The target is a DUF1877 domain-containing protein from Cardiobacterium.

Target sequence: MSCLGVHFALNADDMAELRQTDLHDEEALQNYLANLEARYLGEEGGEHSAESAKAWDAMHRLLTDGRLEYQNGEYPLNHAVIGGEILIGGGEDDTYIISLKTPAQVQDIAQALMTIDEETLRRRYFALDEKAYGYPLSEDDCDYVWDWFQNVRDFYQRAAAANRHVIFTVDQ

Starting minibinder sequence: MKPIFLKSFFYRIRKRLKEGEDIDDVLDLYSEYLSLVDNEREREYLEDFIRDLYKEYGGEYSV

Predicted starting complex, target first:
């Protein structure tokens, strides 16, 4: 059951460690993520992280064609949340989604996100299929998604400026 | 403009508990921030988190 979404803009050491971590080993995965959270998250936010709370699901839908799938929509917006290289989350037994974006992809994503204004996001939100989305459509939920979208958009500007790899993470 | 970064707070709360602080004291320390969480789905998640904390670190489970 998916809970809280987080993006991390990894430094070189954390990226190298990610590549050496057996993500199908639950203990190894949890240790890696706990170490990231300790260093990347802050009570006032983080320079190289962005929480999106419960908004990640809707956010992906609004940046794509309304569906929550790994490969729907068009590049680069479909890589902003769950898209990209799926390191874990593609299997039915996977307890996490982790998707990776290269620094070059992060540049493309950052530029594309700047084209999404509030009017566009709201129009797409109210065009969602409520049954498929699984939560009642409302002005309050739309505002919630817009607020967290701005946090993710600002994060991608910082990640692009730092020329970093980005991962999106959420537990299932 | 009122971001409550739940992942960061959850990490901070768990860290203090692992270091031996009393769960009621820790939750009281963050109570004002946690009271600002008003999104329905976030409130549900927060309630589950607190319940799980009492199961793991509390000496008494509420009925």
């Amino acid at each position: 059951m998916s809970c809280l979404g987080v993006h991390f803009a990894l430094n070189a050491d954390d990226m190298a460690e990610l590549r050496q971590t057996d993500l199908h080993d639950e203990e190894a995965l949890q240790n890696y993520l706990a170490n990231l959270e300790a260093r990347y998250l802050g009570e006032e936010g983080g320079e190289h992280s962005a929480e999106s709370a419960k908004a990640w699901d809707a956010m992906h839908r609004l940046l794509t064609d309304g569906r929550l799938e790994y490969q729907n929509g068009e590049y680069p917006l479909n890589h902003a949340v769950i898209g990209g290289e799926i390191l874990i989350g593609g299997g039915e037994d996977d307890t996490y989604i982790i998707s990776l974006k290269t620094p070059a992809q992060v540049q493309d994503i950052a530029q594309a996100l700047m084209t999404i204004d509030e009017e566009t996001l709201r129009r797409r939100y109210f065009a969602l299929d409520e049954k498929a989305y699984g939560y009642p459509l409302s002005e309050d939920d739309c505002d919630y998604v817009w607020d967290w979208f701005q946090n993710v958009r600002d994060f991608y500007q910082r990640a692009a400026a730092a020329n970093r790899h980005v991962i999106f993470t959420v537990d299932q | 403009m009122k971001p409550i970064f739940l992942k960061s707070f959850f990490y901070r709360i768990r860290k203090r508990l692992k270091e031996g602080e009393d769960i009621d004291d820790v939750l009281d320390l963050y109570s004002e921030y946690l009271s600002l969480v008003d999104n329905e789905r976030e409130r549900e998640y927060l309630e589950d988190f607190i319940r799980d904390l009492y199961k793991e670190y509390g000496g008494e489970y509420s009925v």

Every structure and binding effect here is predicted by computation, not measured in an experiment.

## Design 1

We change the binder's K to Y at position 7, F to M at 9 and Y to L at 30. In the first helix, K7 forms a salt bridge with target E37 and F9 rests on target E43, which binder Y30 grazes. The predicted hold on the target is far weaker, with no reliable pose. Losing the salt bridge may contribute.

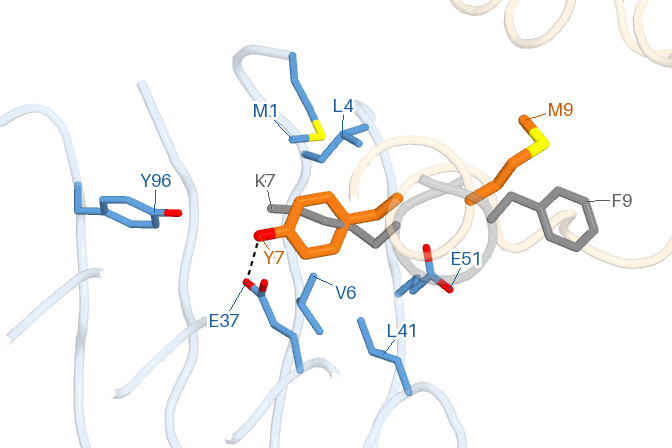
K to Y at 7 and F to M at 9 near target L4, E37 and E51, with old side chains gray, new ones orange and target residues blue. Here and below, any dashes link polar atoms that lie close in one sampled model; a bond that most other predictions lack is treated as absent in the text.

## Design 2

Next come I to F at position 4 and F to M at 5, in the opening loop. I4 brushes target W148, while F5 lies against target E44, G45, E51 and W148. The pair is predicted to diminish affinity. Binder M5 keeps only W148, and binder S8 loses its hydrogen bonds to the backbone of target G42 and E43. A flexible methionine probably fills this space less well than a ring.

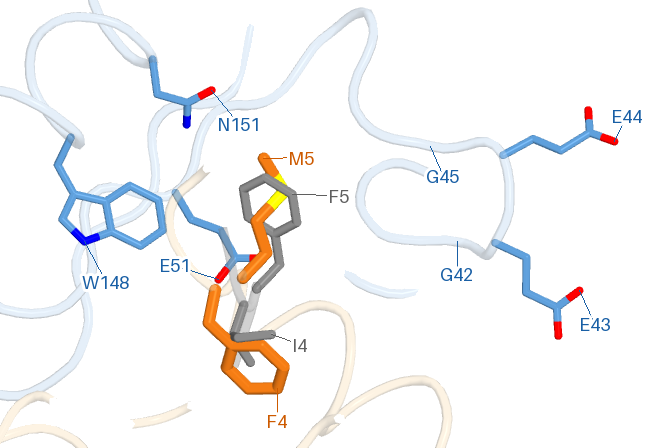
F to M at 5 and I to F at 4, near target E44, E51 and W148.

## Design 3

We try F to W at position 5, K to H at 7 and E to S at 42. Besides the ring contacts and salt bridge, this involves third-helix E42, which hydrogen-bonds to target Y144. Predicted binding is sharply reduced, and no convincing complex forms. Histidine, short and mostly neutral, may replace lysine poorly.

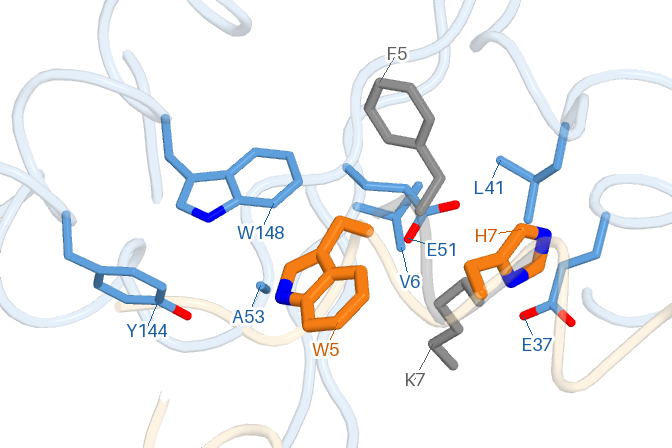
F to W at 5 and K to H at 7, overlaid on the parent pose near target E37 and W148.

## Design 4

Here we change F to S at position 5, D to K at 24 and Y to K at 45. F5 contacts target W148, D24 has no steady partner, and Y45 lies against target C3, L4 and K54. The computed effect is strongly unfavorable, leaving the pose uncertain. Removing two interface rings is the likely cost.

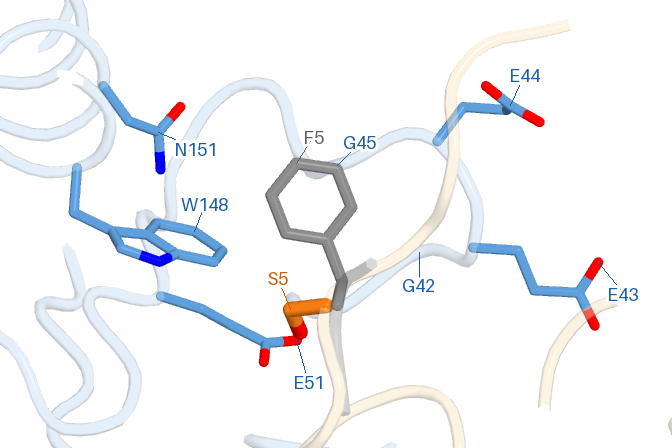
F to S at 5, overlaid on the parent pose near target G45, E51 and W148.

## Design 5

Now take S to N at position 8 and E to M at 42. S8 hydrogen-bonds to the backbone of target G42 and E43, and E42 to target Y144. The modelled grip is much weaker, without a dependable pose. Asparagine may crowd the backbone, and methionine cannot reproduce glutamate's hydrogen bond.

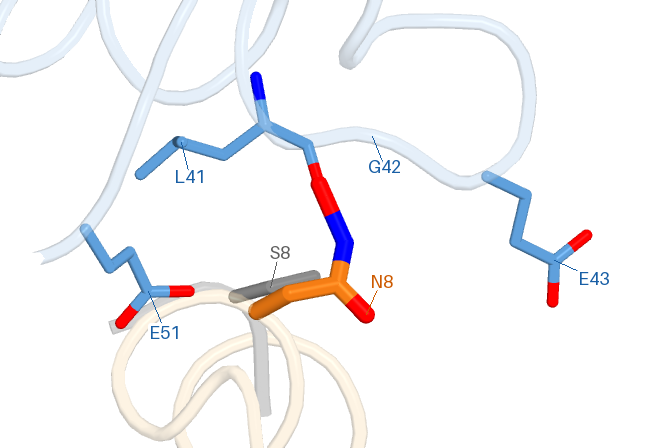
S to N at 8, near target G42, E43 and E51.

## Design 6

We make F to G at position 5, K to E at 7 and E to D at 42, whose partners include target W148, E37 and Y144 respectively. These mutations seem, computationally, to diminish affinity greatly, and no clear pose emerges. Binder E7 would plausibly repel target E37 and E51, while glycine offers no side chain for packing.

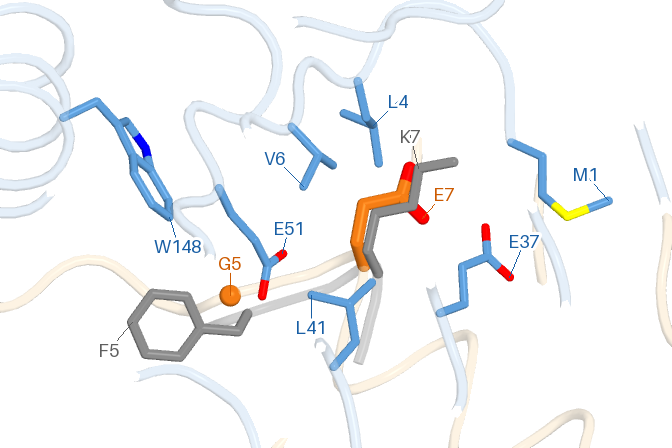
K to E at 7 and F to G at 5, near target E37, E51 and W148.

## Design 7

Consider F to Y at position 5 and K to R at 7. F5 sits against target E44, G45, E51 and W148; K7 touches target L4, V6 and E51 and pairs with E37. Predicted binding is improved. All those contacts survive, and binder R7 adds a hydrogen bond to the backbone of target L4. Arginine's extra donors may explain the gain, though tyrosine could share the credit. This becomes the parent sequence.

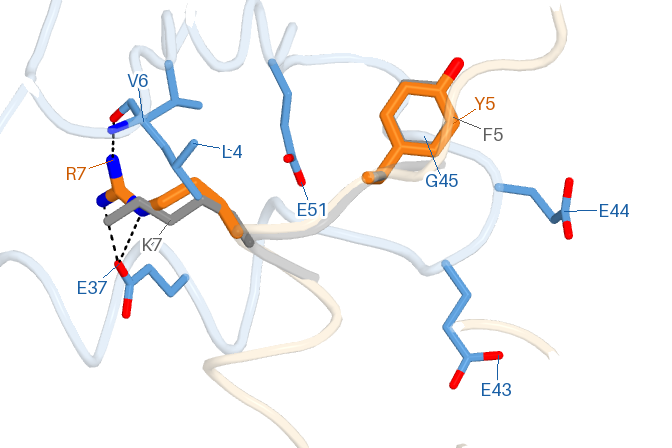
K to R at 7 and F to Y at 5, near target L4, E37 and E51.

## Design 8

We change R to V at position 7, N to Y at 39 and R to W at 41. R7 pairs with target E37, loop residue N39 touches target Y144, and R41 pairs with target D141. The predicted effect is heavily unfavorable, with no trustworthy pose. Giving up both salt bridges probably hurts.

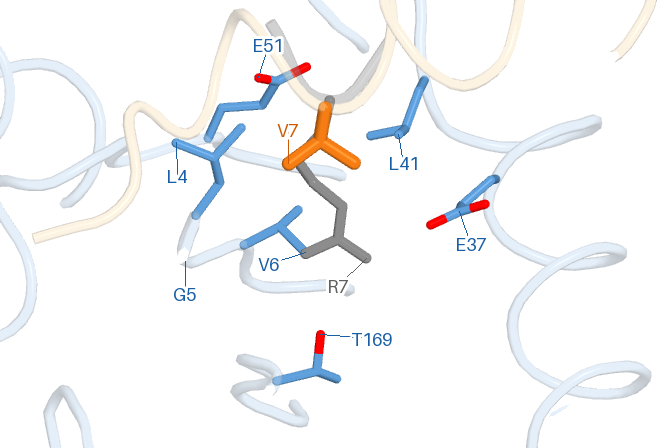
R to V at 7, overlaid on the parent pose near target L4, E37 and E51.

## Design 9

Next are I to R at position 4, E to Q at 42 and Y to L at 45. The old residues meet target W148 (lightly), Y144 and the C3–L4–K54 patch respectively. The computed hold is far weaker, and the binder's placement is unresolved. Glutamine may accept a hydrogen bond less strongly, and leucine may cover less surface.

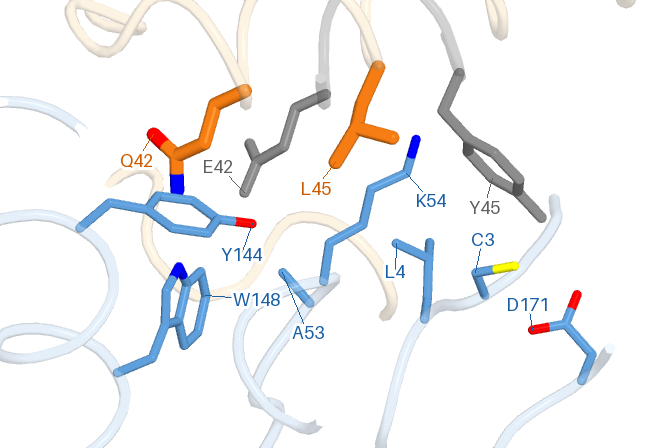
Y to L at 45 and E to Q at 42, near target L4, K54 and Y144.

## Design 10

We try L to K at position 6, R to L at 7 and N to R at 39. L6 and R7 touch target L4 and bond through their backbones to target E51; N39 touches target Y144. Modelling suggests a steep fall in affinity, with no settled pose. Leucine at 7 cannot pair with target E37, which may matter.

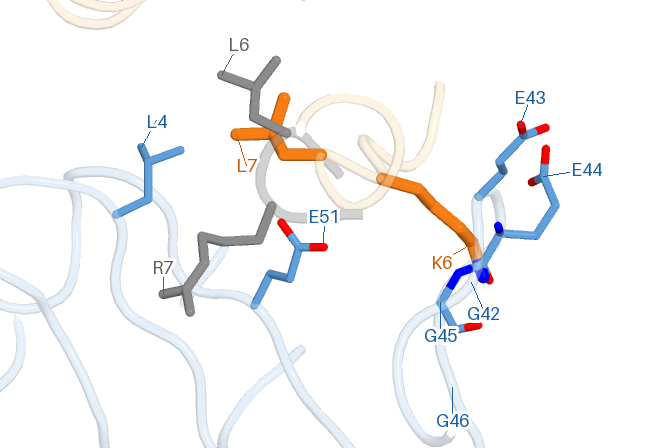
R to L at 7 and L to K at 6, overlaid on the parent pose near target L4 and E51.

## Design 11

Now come I to V at position 4, D to N at 24 and Y to K at 33. I4 skims target W148, D24 makes no lasting contact, and second-helix Y33 grazes target E43 and E44. Binding improves in the prediction. Binder K33 forms a salt bridge with target E44, and binder R12 gains one with target E43. Positive charge likely suits this acidic loop, although no mutation is tested alone. All three enter the parent sequence.

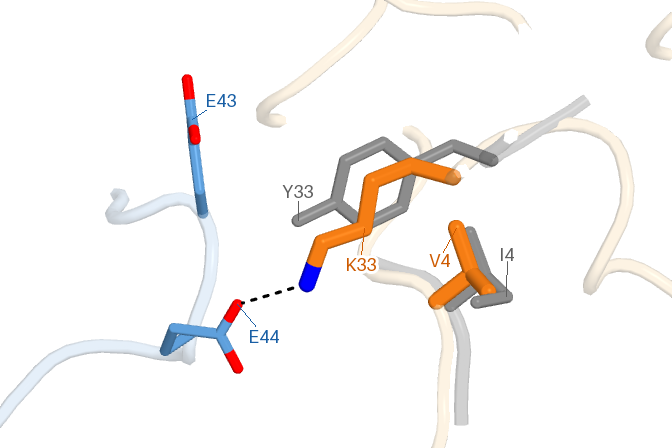
Y to K at 33 and I to V at 4, with target E43 and E44.

## Design 12

We change L to H at position 6, S to K at 8 and R to Y at 14. L6 touches target L4, S8 bonds to the backbone of target G42, and R14 has no regular partner. The modelled effect is very unfavorable, yielding no credible complex. Position 8 may lack room for lysine.

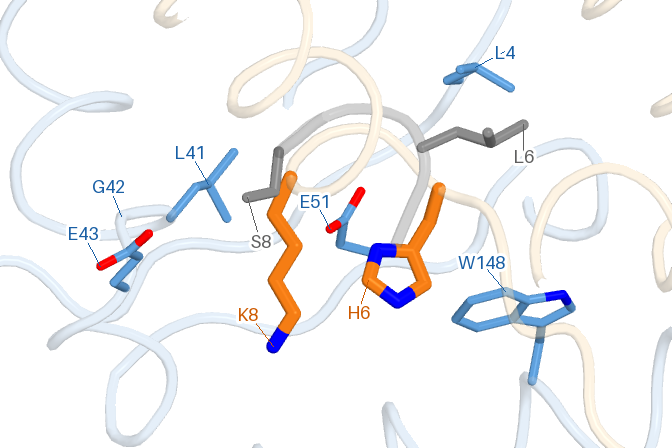
S to K at 8 and L to H at 6, near target L4, G42 and E51.

## Design 13

Take L to F at position 6 and R to E at 41. L6 contacts target L4, while R41 lies along target K54 and Y135 and pairs with D141. The predicted hold is much weaker, and the pose is indeterminate. Reversing the charge beside target D141 probably turns attraction into repulsion.

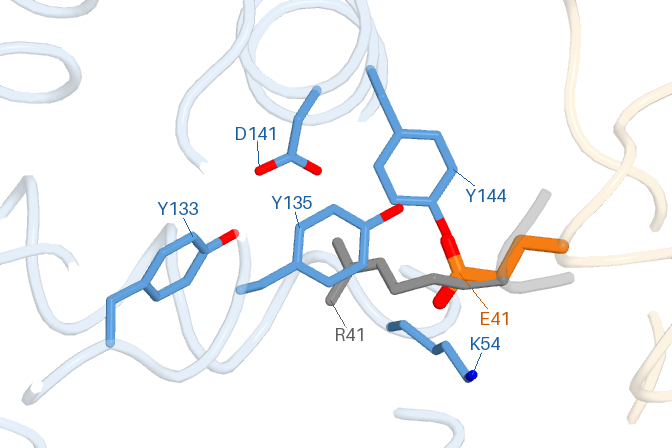
R to E at 41, near target K54, Y135 and D141.

## Design 14

Here we make Y to M at position 30, N to Y at 39 and E to R at 42. Y30 brushes target E43, and the other two meet target Y144. These mutations are predicted to cut affinity severely, leaving no firm pose. Arginine cannot take over glutamate's role as a hydrogen-bond acceptor, one possible cause.

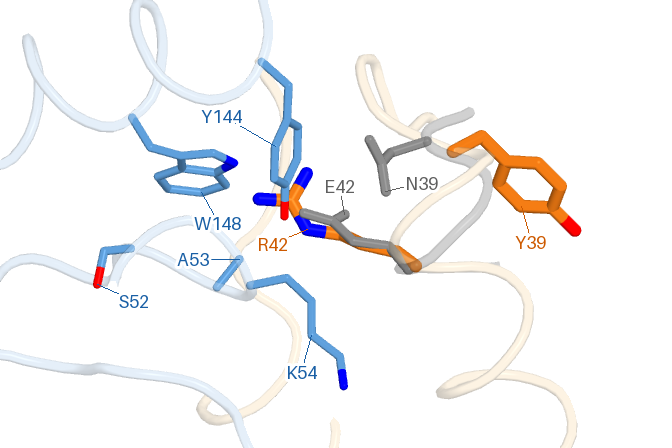
E to R at 42 and N to Y at 39, overlaid on the parent pose near target K54 and Y144.

## Design 15

We try R to Y at position 12 and N to F at 39. R12 bonds to the backbone of target L41 and pairs with target E43; N39 touches target Y144. Computed binding is greatly reduced. Binder Y12 keeps the backbone bond but loses the salt bridge, and binder F39 reaches target D141 as well as Y144. The contacts do not readily explain so large a drop.

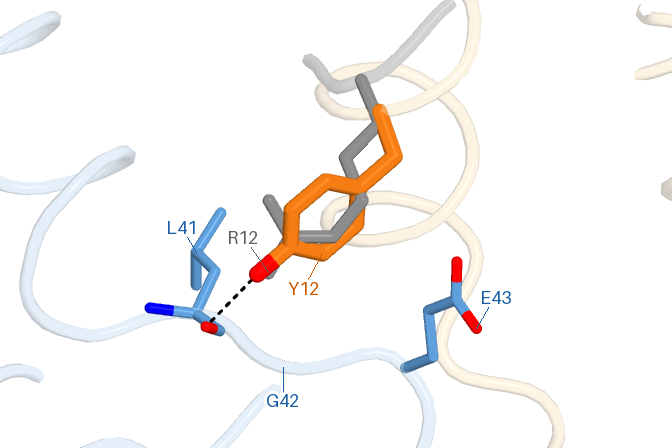
R to Y at 12, near target L41, G42 and E43.

## Design 16

Next come N to L at position 39, beside target Y144, and R to Y at 41, the partner of target D141. The predicted effect is strongly unfavorable, with no reliable arrangement. Again, position 41 may need its positive charge.

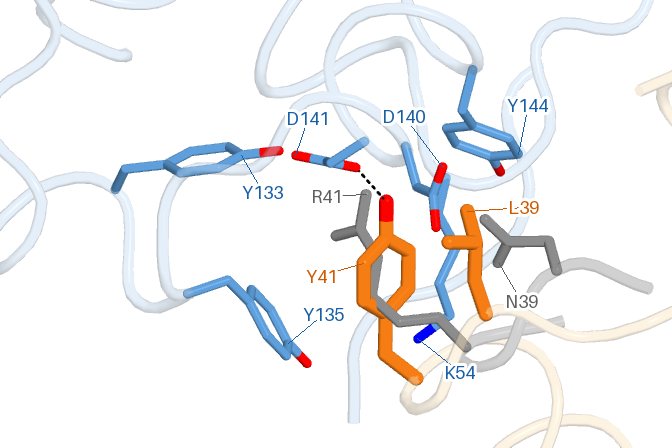
R to Y at 41 and N to L at 39, near target Y135, D141 and Y144.

## Design 17

We change Y to W at position 5, F to K at 10 and R to E at 41, which contact target W148, L4 and D141 respectively. The modelled hold is far weaker, and no stable placement is found. Tryptophan may be oversized, but the lost hydrophobic contact or reversed charge could also be responsible.

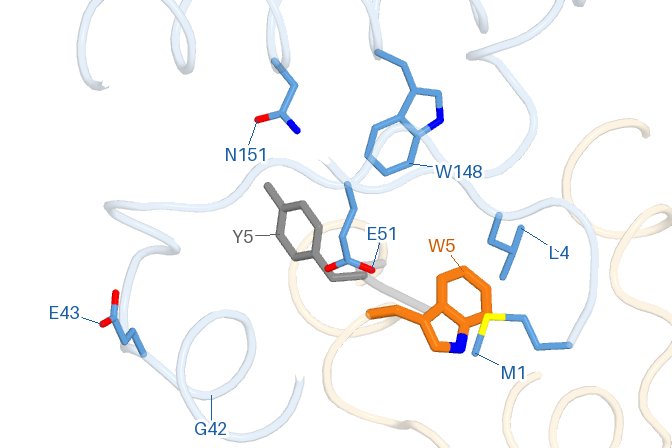
Y to W at 5, near target E43, E51 and W148.

## Design 18

Consider K to E at position 2, F to V at 9 and R to A at 12. K2 has no steady contact, F9 rests on target E43, and R12 bonds to target L41 and E43. The mutations are predicted to enhance affinity. Binder V9 loses contact and A12 merely touches target E43, but binder S8 and Y30 gain hydrogen bonds to target E51 and E43 respectively. Smaller side chains may let the target's loop settle closer, so R12's bonds appear dispensable. This becomes the parent sequence.

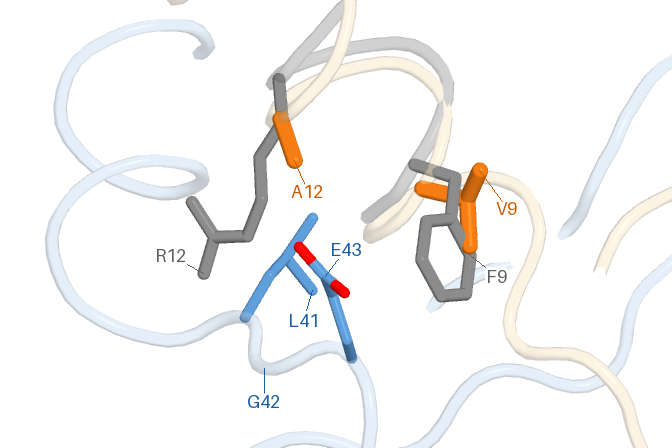
R to A at 12 and F to V at 9, near target L41, G42 and E43.

## Design 19

We make E to K at position 2, D to E at 28 and E to P at 40. Only E40 meets the target, grazing Y135. Predicted binding is essentially unchanged. Binder P40 still brushes that residue, and binder R41 gains a hydrogen bond to target Y133. These peripheral positions seem tolerant, and the parent sequence stays.

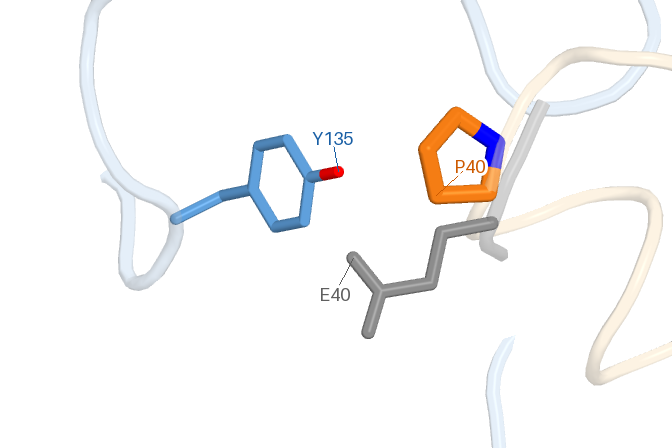
E to P at 40, beside target Y135.

## What the target wants

The best is design 18, which includes the mutations of designs 7 and 11 and is predicted to bind far better than the start: MEPVYLRSVFYAIRKRLKEGEDINDVLDLYSEKLSLVDNEREREYLEDFIRDLYKEYGGEYSV

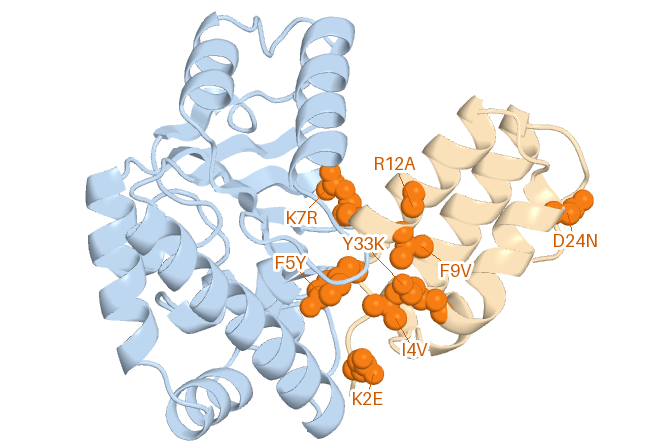
The final complex, with the target pale blue, the binder pale orange and side chains that differ from the start as orange spheres.

Mutations always came in groups, so preferences at single positions are inferences. At the binder's front end, the predictions favor tyrosine or phenylalanine at 5 against target E51 and W148, and a long cation at 7, preferably arginine, for target E37 and L4. They also favor keeping L6 and F10 near target L4, and a small serine at 8.

Facing the target's acidic E43–E44 loop, they favor binder K33 and Y30, with small residues at 9 and 12. Further along the binder, they favor N39 and E42 against target Y144, R41 paired with target D141, and Y45 over target C3, L4 and K54.

The predictions argue against removing the positive charge at binder position 7 or 41, enlarging 8 or 39, replacing E42, and giving up the ring at 5 or 45.